The target is the bacterial FagA protein: MSFEAHDPQALDHWYWLGTQIRCALDPDEPRLLDQYLGEARYLAGWEGVAAWPLFEKAYNLLLDTGRDPILPWHWRSLCLDYAYRPLCELQRLTTNGSQRRRLRQLSVRMARQDLAPSMSFDHPQQGNQDD

The starting binder is a nanobody, numbered sequentially along its chain: QVQLQESGGGLVQAGGSLRLSCAASRSTGILLSMNWYRQPPGMQRELVATILFLGVTAYADSVKGRFTISRDRARNTVYLQMNSLKPEDTGVYYCNAKYLYDDRPRPVHYWGQGTQVTVSS

Predicted starting complex, target first:
Amino acid sequence: MSFEAHDPQALDHWYWLGTQIRCALDPDEPRLLDQYLGEARYLAGWEGVAAWPLFEKAYNLLLDTGRDPILPWHWRSLCLDYAYRPLCELQRLTTNGSQRRRLRQLSVRMARQDLAPSMSFDHPQQGNQDD
Amino acid sequence: QVQLQESGGGLVQAGGSLRLSCAASRSTGILLSMNWYRQPPGMQRELVATILFLGVTAYADSVKGRFTISRDRARNTVYLQMNSLKPEDTGVYYCNAKYLYDDRPRPVHYWGQGTQVTVSS
């Protein structure tokens, strides 16, 4: 059951949390990551809100933050570890081939953070797969 | 706590094949990847093959085309099929599993005890 009245400021607040994370405005407060992902799950339950774009945005924000060499390492490493959570949410949402192909691309991008350059992926995306 | 048990190692002539298995105990966490590492004599442990939770696989250049990682979800087991073995493949092979838990901020790694692979000329 969706809410009868959506809080129109909830999405704006979620974007503001994203900004705090992406810019490392409070890098000693790991609970921001739990709050950010919890609010994404809350918003994804609303009628009229597409869950996939929310979790893909959260994934990209966390990965981009973790890859930003200007930011403190302890914040970066935590964001990289947290990026697995929205990735798992996207797996739960996968229902078609286009989503599966996109999810695979996101998974490989994450894995490249951990793997040595001498590692090669064996299961490349076929270029002519469509929805 | 996840426990990993490797098996299938042994002595084999160059050009031969072996199949390693790694059985994982049950866990409440989400399995992110299963990995095979090896430690050659006198060298550091190196990643050989990985299989991600979505089934994507990756291999070290030195083994690509000869080794195949696979997973049997029903048995909670990962395999490493090693073909066209060379003396430089000799070493202790370790299974590694990476898990995500809701109550922990970071993924957790588990290691097996290792199984010896020796490839003779």

Every structure and binding outcome here is a computed prediction, and nothing has been measured.

Would ordering K98T give me a better binder than the starting design, our first reference? No, it is predicted to be far worse. In the binder's CDR3, K98 lies against target Y84, hydrogen bonds to it and forms a salt bridge with target D114. Threonine keeps no steady contact, probably because it is too short, though which loss matters is unclear. K98 stays.

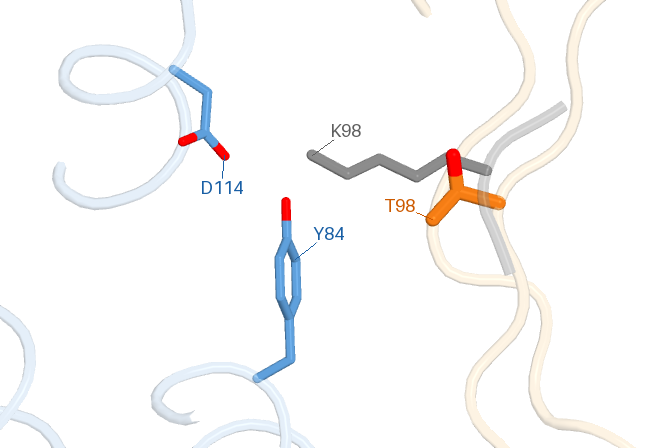
K98T is shown beside target Y84 and D114, with the old side chain gray, the new one orange and target residues blue. In every panel, a dashed line is a polar contact in that particular model; some don't hold up in repeat predictions, and the text doesn't count them.

Does the L54A variant bind FagA more tightly than the reference? Yes, it is predicted to bind more tightly. In CDR2, L54 touches target Q91 and L103. Alanine gives up Q91 but keeps L103, and binder L52 gains contact with target S107. The smaller side chain may let the loop settle closer to the helix. The L54A design becomes the reference.

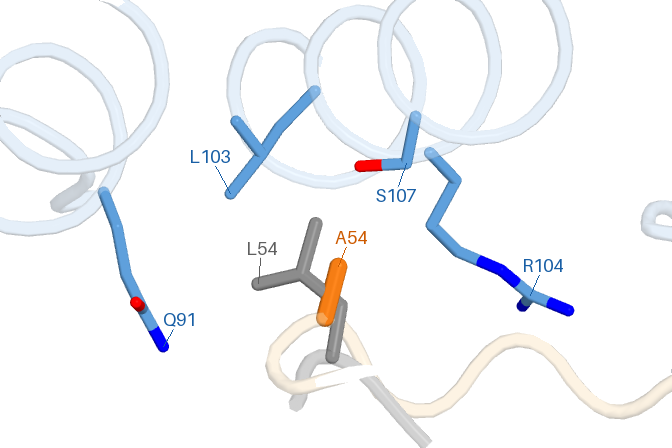
L54A is shown with target Q91, L103, R104 and S107.

Is R106N an upgrade? No, a predicted downgrade. In CDR3, R106 hydrogen bonds to target S77, rests against L78 and D81, and forms a salt bridge with D81. Asparagine reaches only D81, with a hydrogen bond replacing the charge pair, and binder T57 loses a hydrogen bond to target D122. Arginine's length and charge both seem useful, and it is retained.

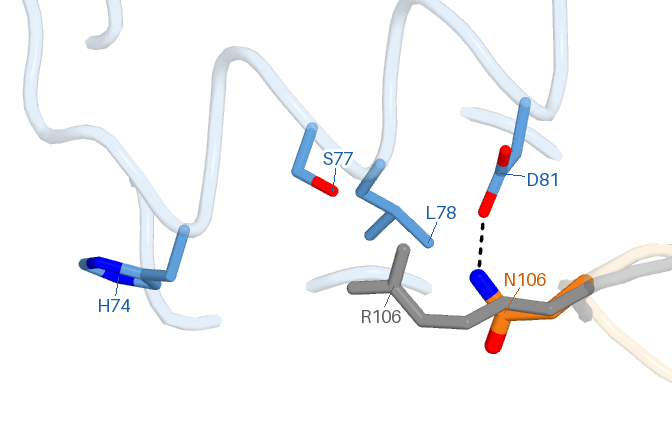
R106N is shown with target H74, S77, L78 and D81.

Does L100G represent an improvement in binding? No, a large predicted regression. In CDR3, L100 lies against target Y84 and R85, whereas glycine only grazes Y84. The backbone of binder Y101 gains a hydrogen bond to that tyrosine, but binder K98 loses its own. Removing the side chain probably leaves a gap and loosens the loop, so the edit is dropped.

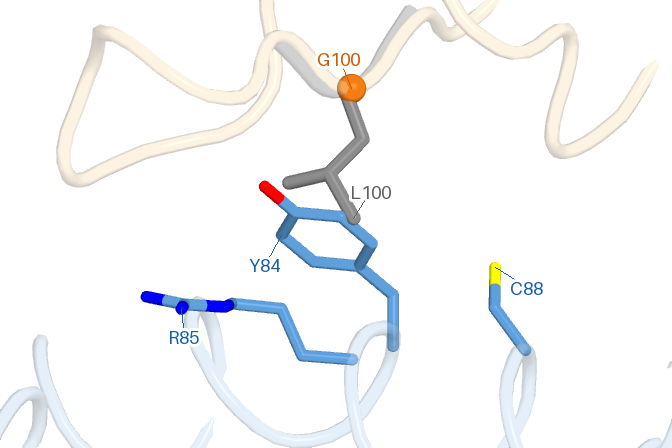
L100G is shown with target Y84, R85 and C88.

How does L100R affect this binder compared with the reference? It is expected to underperform by a wide margin. Leucine's contacts with target Y84 and R85 give way to a positive charge near R85, which likely repels it. The nanobody shifts, gaining contacts with target A111, D114 and L115 while losing others with L103, M119 and F121. The reference stands.

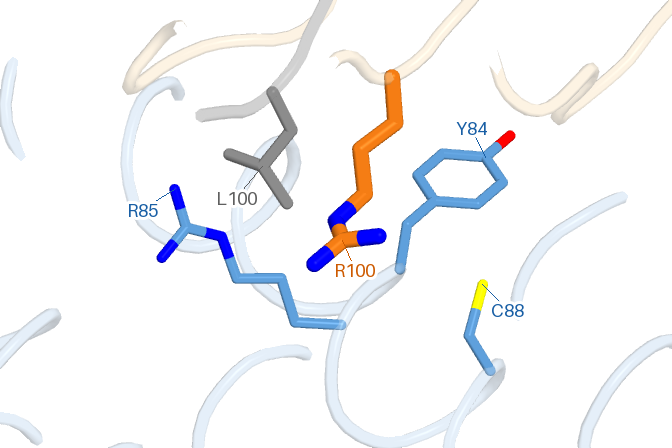
L100R is shown with target Y84, R85 and C88.

Would ordering V56Q give me a better binder than I have now? No, the prediction is a worse binder. Both side chains at this CDR2 position touch target R104, V108 and F121. Elsewhere, binder L52 gains target F121, but binder A54 leaves target L103, and binder D61 and K64 lose contacts with target S120. A longer, polar side chain may suit this largely nonpolar patch poorly and disturb its neighbours. V56 stays.

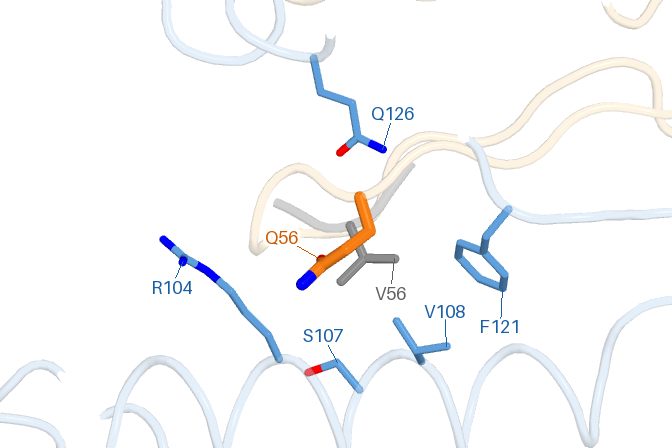
V56Q is shown with target R104, S107, V108, F121 and Q126.

Does the T50L variant bind more tightly than the reference? No; predicted binding is weaker. In CDR2, T50 only brushes target L115 and M119. Leucine makes fuller contact with L115, while binder T57 loses a hydrogen bond to target D122. The extra bulk may nudge the rest of CDR2, although the contacts do not settle the cause. The edit is set aside.

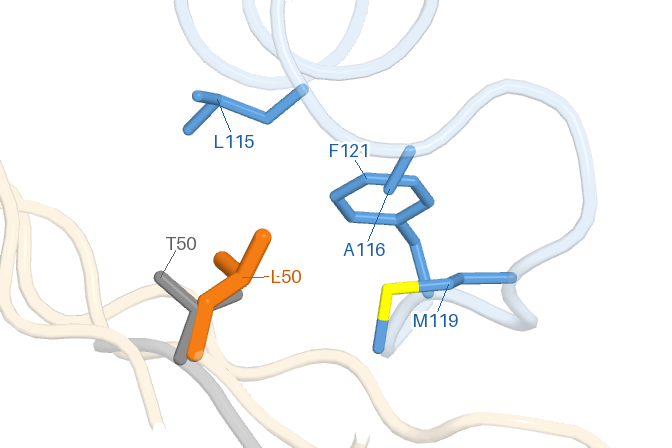
T50L is shown with target L115, A116, M119 and F121.

Is Y59V an upgrade? No, it is modelled as more of a sidegrade. In CDR2, Y59 forms a backbone-to-backbone hydrogen bond with target S120 and leans on D122. Valine loses the D122 contact but keeps the backbone bond, which suggests that the aromatic ring adds little. The reference keeps Y59.

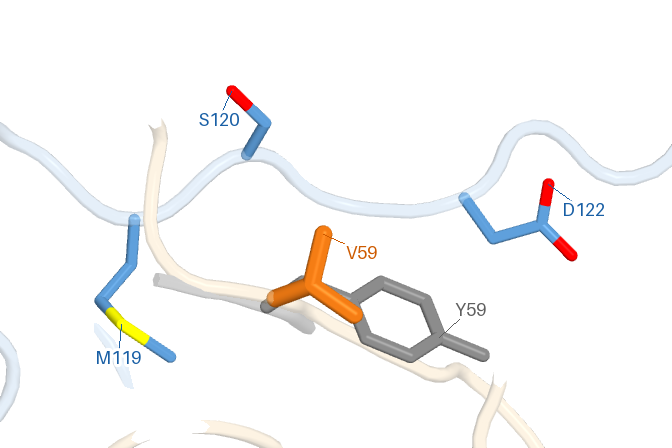
Y59V is shown with target M119, S120 and D122.

Does L100D improve binding to the target? No, it is a large computed regression. An acid might seem a natural partner for target R85, but aspartate hardly reaches it and gives up leucine's contact with target Y84. Binder R106 also leaves target L78, and binder T57 loses a hydrogen bond to target D122. A short, charged group apparently cannot replace leucine's nonpolar surface, and L100 stays.

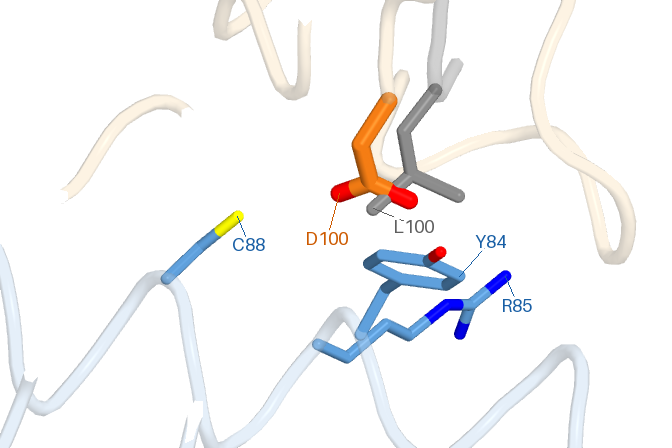
L100D is shown with target Y84, R85 and C88.

How does L100Y compare with the reference? It is predicted to fall far short. Tyrosine keeps leucine's contacts with target Y84 and R85 and adds C88. Binder D102 gains a salt bridge with target R92, and binder F53 reaches target L103 and S107. However, the backbone of binder R104 loses its hydrogen bond to target R85, and binder R106 and A54 leave target L78 and L103, respectively. The ring may distort the loops at a cost the new contacts cannot repay. The edit is dropped.

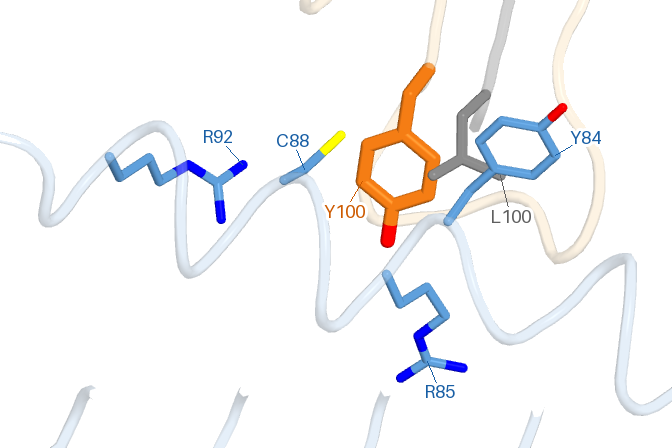
L100Y is shown with target Y84, R85, C88 and R92.

Would ordering F53E get me a better binder? No, a worse one is expected. In CDR2, F53 sits against target L87, C88 and Q91, and its backbone hydrogen bonds to Q91. Glutamate keeps only a glancing contact with Q91, while binder A54 and K64 stop resting on target L103 and S120, respectively. This patch seems to prefer a nonpolar side chain, and F53 remains.

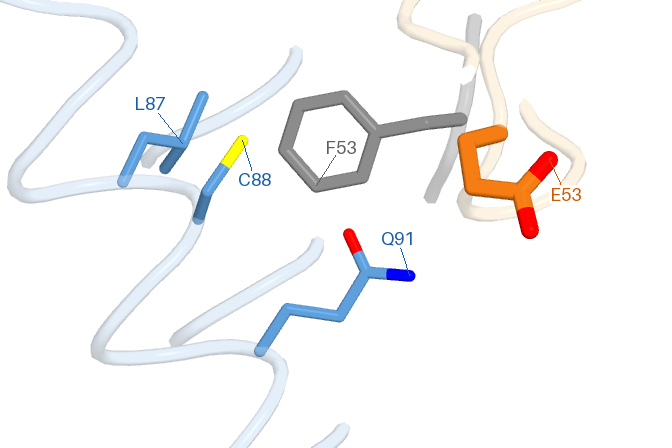
F53E is shown with target L87, C88 and Q91.

Does the F53Y variant bind more tightly than the reference? No; modelled binding is weaker. Of phenylalanine's target partners, tyrosine keeps Q91 but loses L87 and C88. The nanobody shifts, gaining contacts with target S107, M110 and L115 but losing others with M119 and F121, along with the backbone bond between binder T57 and target D122. The added hydroxyl may be hard to accommodate here. The reference is unchanged.

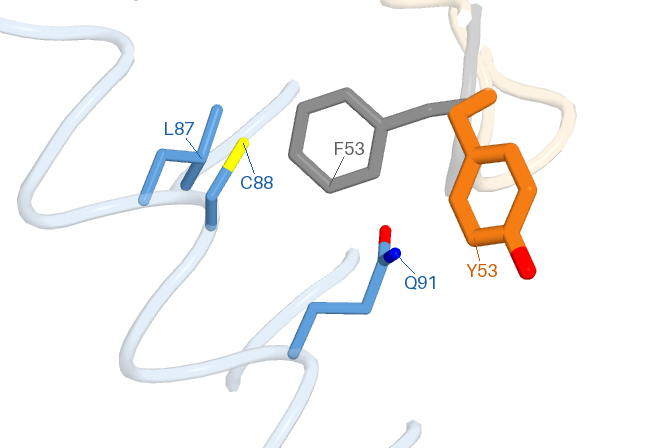
F53Y is shown with target L87, C88 and Q91.

Is L100M an upgrade? No, it is computed to be a downgrade. Methionine keeps leucine's contact with target R85 but loses Y84. The penalty is milder than in the earlier rounds at this position, plausibly because methionine is nonpolar and similar in size. Leucine's branched shape still seems to fit better, and it stays.

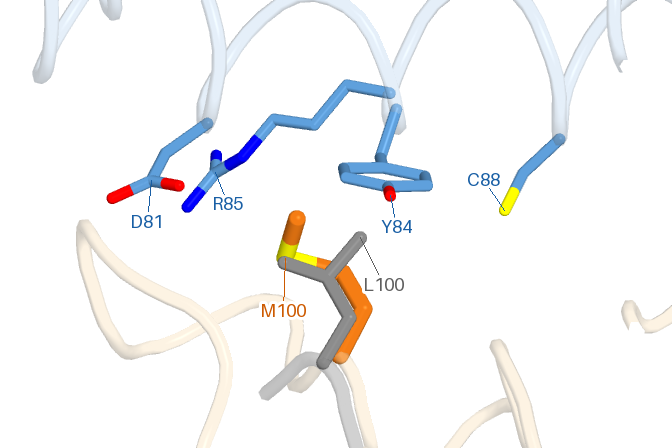
L100M is shown with target D81, Y84, R85 and C88.

Does P105V represent an improvement in binding? No, a predicted regression. In CDR3, P105 rests on target Y82, whereas valine only skims L78, Y82 and R85. Proline's ring restricts the backbone, so the edit may cost both a snug contact and some of the loop's shape. P105 is kept.

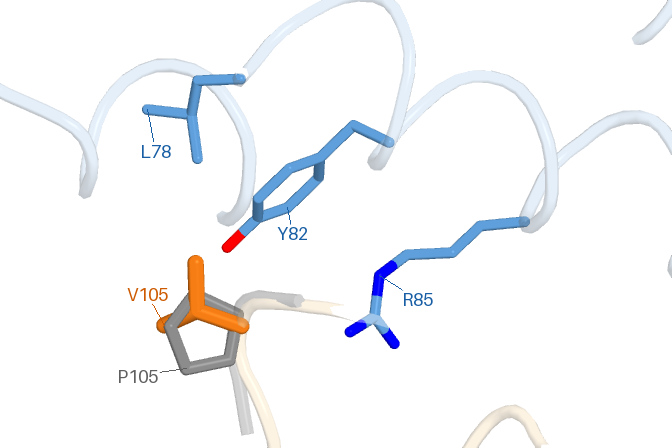
P105V is shown with target L78, Y82 and R85.

How does T57R affect this binder? It is predicted to outperform the reference. In CDR2, T57 pairs with the backbone of target D122 and makes a further hydrogen bond to that residue. Arginine keeps the backbone pairing and lies against D122 in place of the further bond. Binder F53 gains target L103, while binder L52 loses target S107. A long, positive side chain beside an acid may help, although no salt bridge appears. T57R joins L54A in the reference.

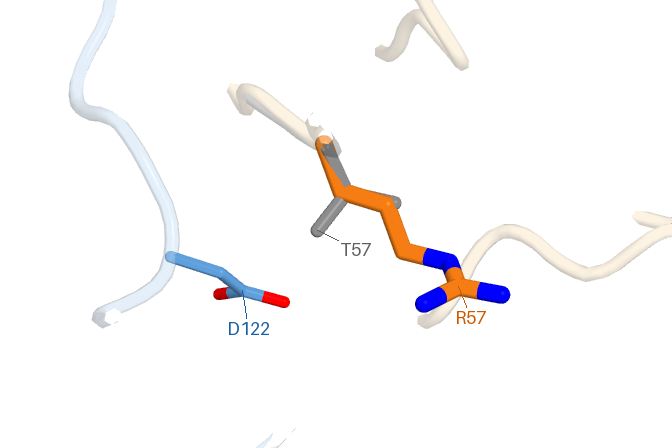
T57R is shown with target D122.

Would ordering K98N give me a better binder than I have now? No, the prediction is a roughly equivalent binder. Lysine's hydrogen bond and close contact with target Y84 disappear, as does its salt bridge with target D114, and asparagine merely grazes Y84. The contacts do not explain why this is tolerated when K98T, made in an earlier reference, fares so badly. The salt bridge does not appear essential here, but K98 stays.

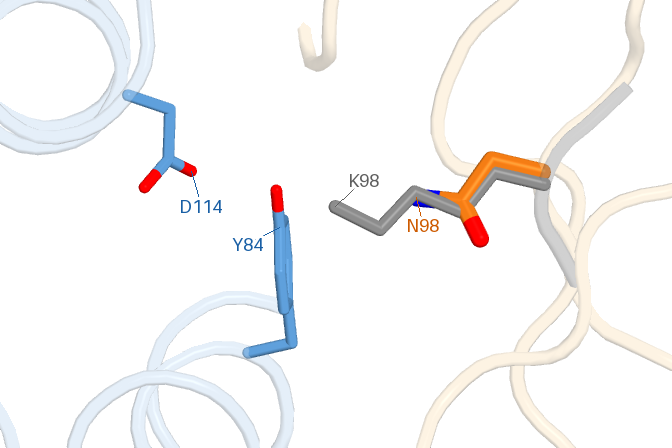
K98N is shown with target Y84 and D114.

Does the Y59R variant bind more tightly than the reference? Yes, its predicted binding is tighter. Arginine preserves the backbone bond to target S120 and turns tyrosine's simple contact with D122 into a salt bridge. Binder K64 and K98 no longer lie against target S120 and Y84, respectively. Since valine here makes little difference in an earlier round, the gain probably comes from the charge pair rather than from removing the ring. Y59R is carried forward.

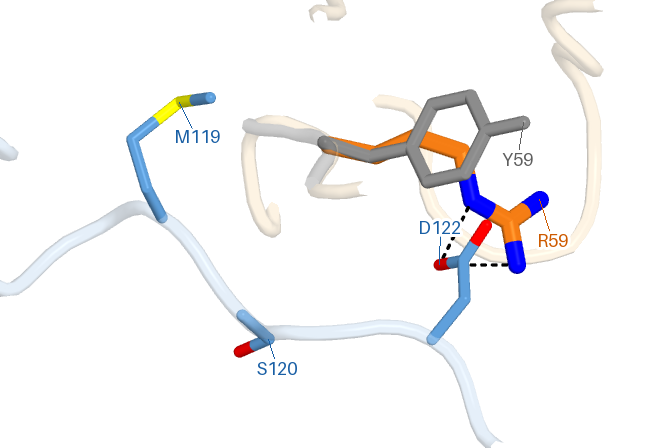
Y59R is shown with target M119, S120 and D122.

Is L32N an upgrade? No, a large predicted downgrade. In CDR1, L32 rests on target Y84, whereas asparagine hydrogen bonds to target Q91. Binder I30, L52 and K98 gain contacts with target Q91, S107 and D114, respectively, but binder F53 loses target L87 and C88 and its backbone bond to S107. The gains apparently cannot make up for the lost nonpolar contacts. L32 stays.

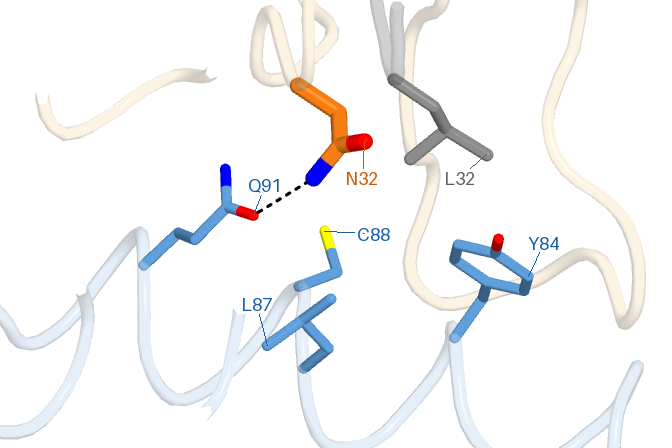
L32N is shown with target Y84, L87, C88 and Q91.

The best design carries L54A/T57R/Y59R, has a confidently modelled interface and is predicted to be far better than the start: QVQLQESGGGLVQAGGSLRLSCAASRSTGILLSMNWYRQPPGMQRELVATILFAGVRARADSVKGRFTISRDRARNTVYLQMNSLKPEDTGVYYCNAKYLYDDRPRPVHYWGQGTQVTVSS

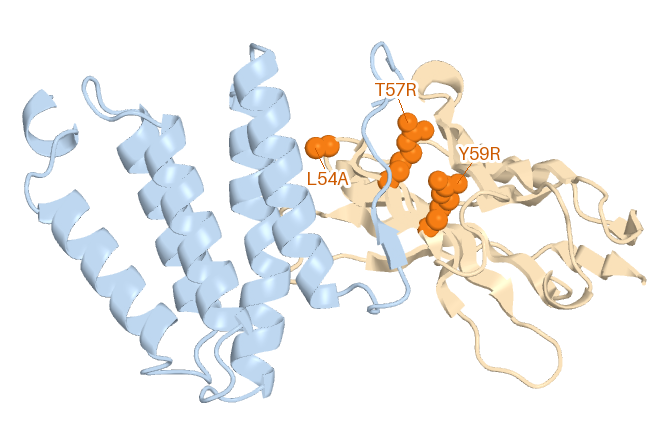
The whole final complex is shown with FagA pale blue, the binder pale orange and the side chains of L54A/T57R/Y59R as orange spheres.

The predictions favor a binder that covers the target helix around Y84, R85, L87 and C88 with closely fitting nonpolar side chains: leucine at binder positions 32 and 100, and phenylalanine at 53. Position 100 is especially selective, as glycine, tyrosine and either charge fare far worse, and even methionine falls short. Nearby, they favor binder P105 against target Y82 and the long, positive binder R106 against target S77 and D81. At binder position 98, lysine and asparagine both appear acceptable, while threonine is disfavored in the starting design.

In CDR2, the predictions prefer compact residues: threonine at 50, alanine at 54 beside target L103, and valine at 56 against target V108 and F121. Binder positions 57, 59 and 61 pair with the target backbone from S118 to D122, and arginines at 57 and 59 suit the acidic D122.

The edits they discourage put polar groups on the nonpolar patches, add bulk at binder positions 50 or 100, or bring a positive charge up against target R85. New contacts alone are a poor guide, since several edits that add them also displace existing ones and are predicted to bind more weakly.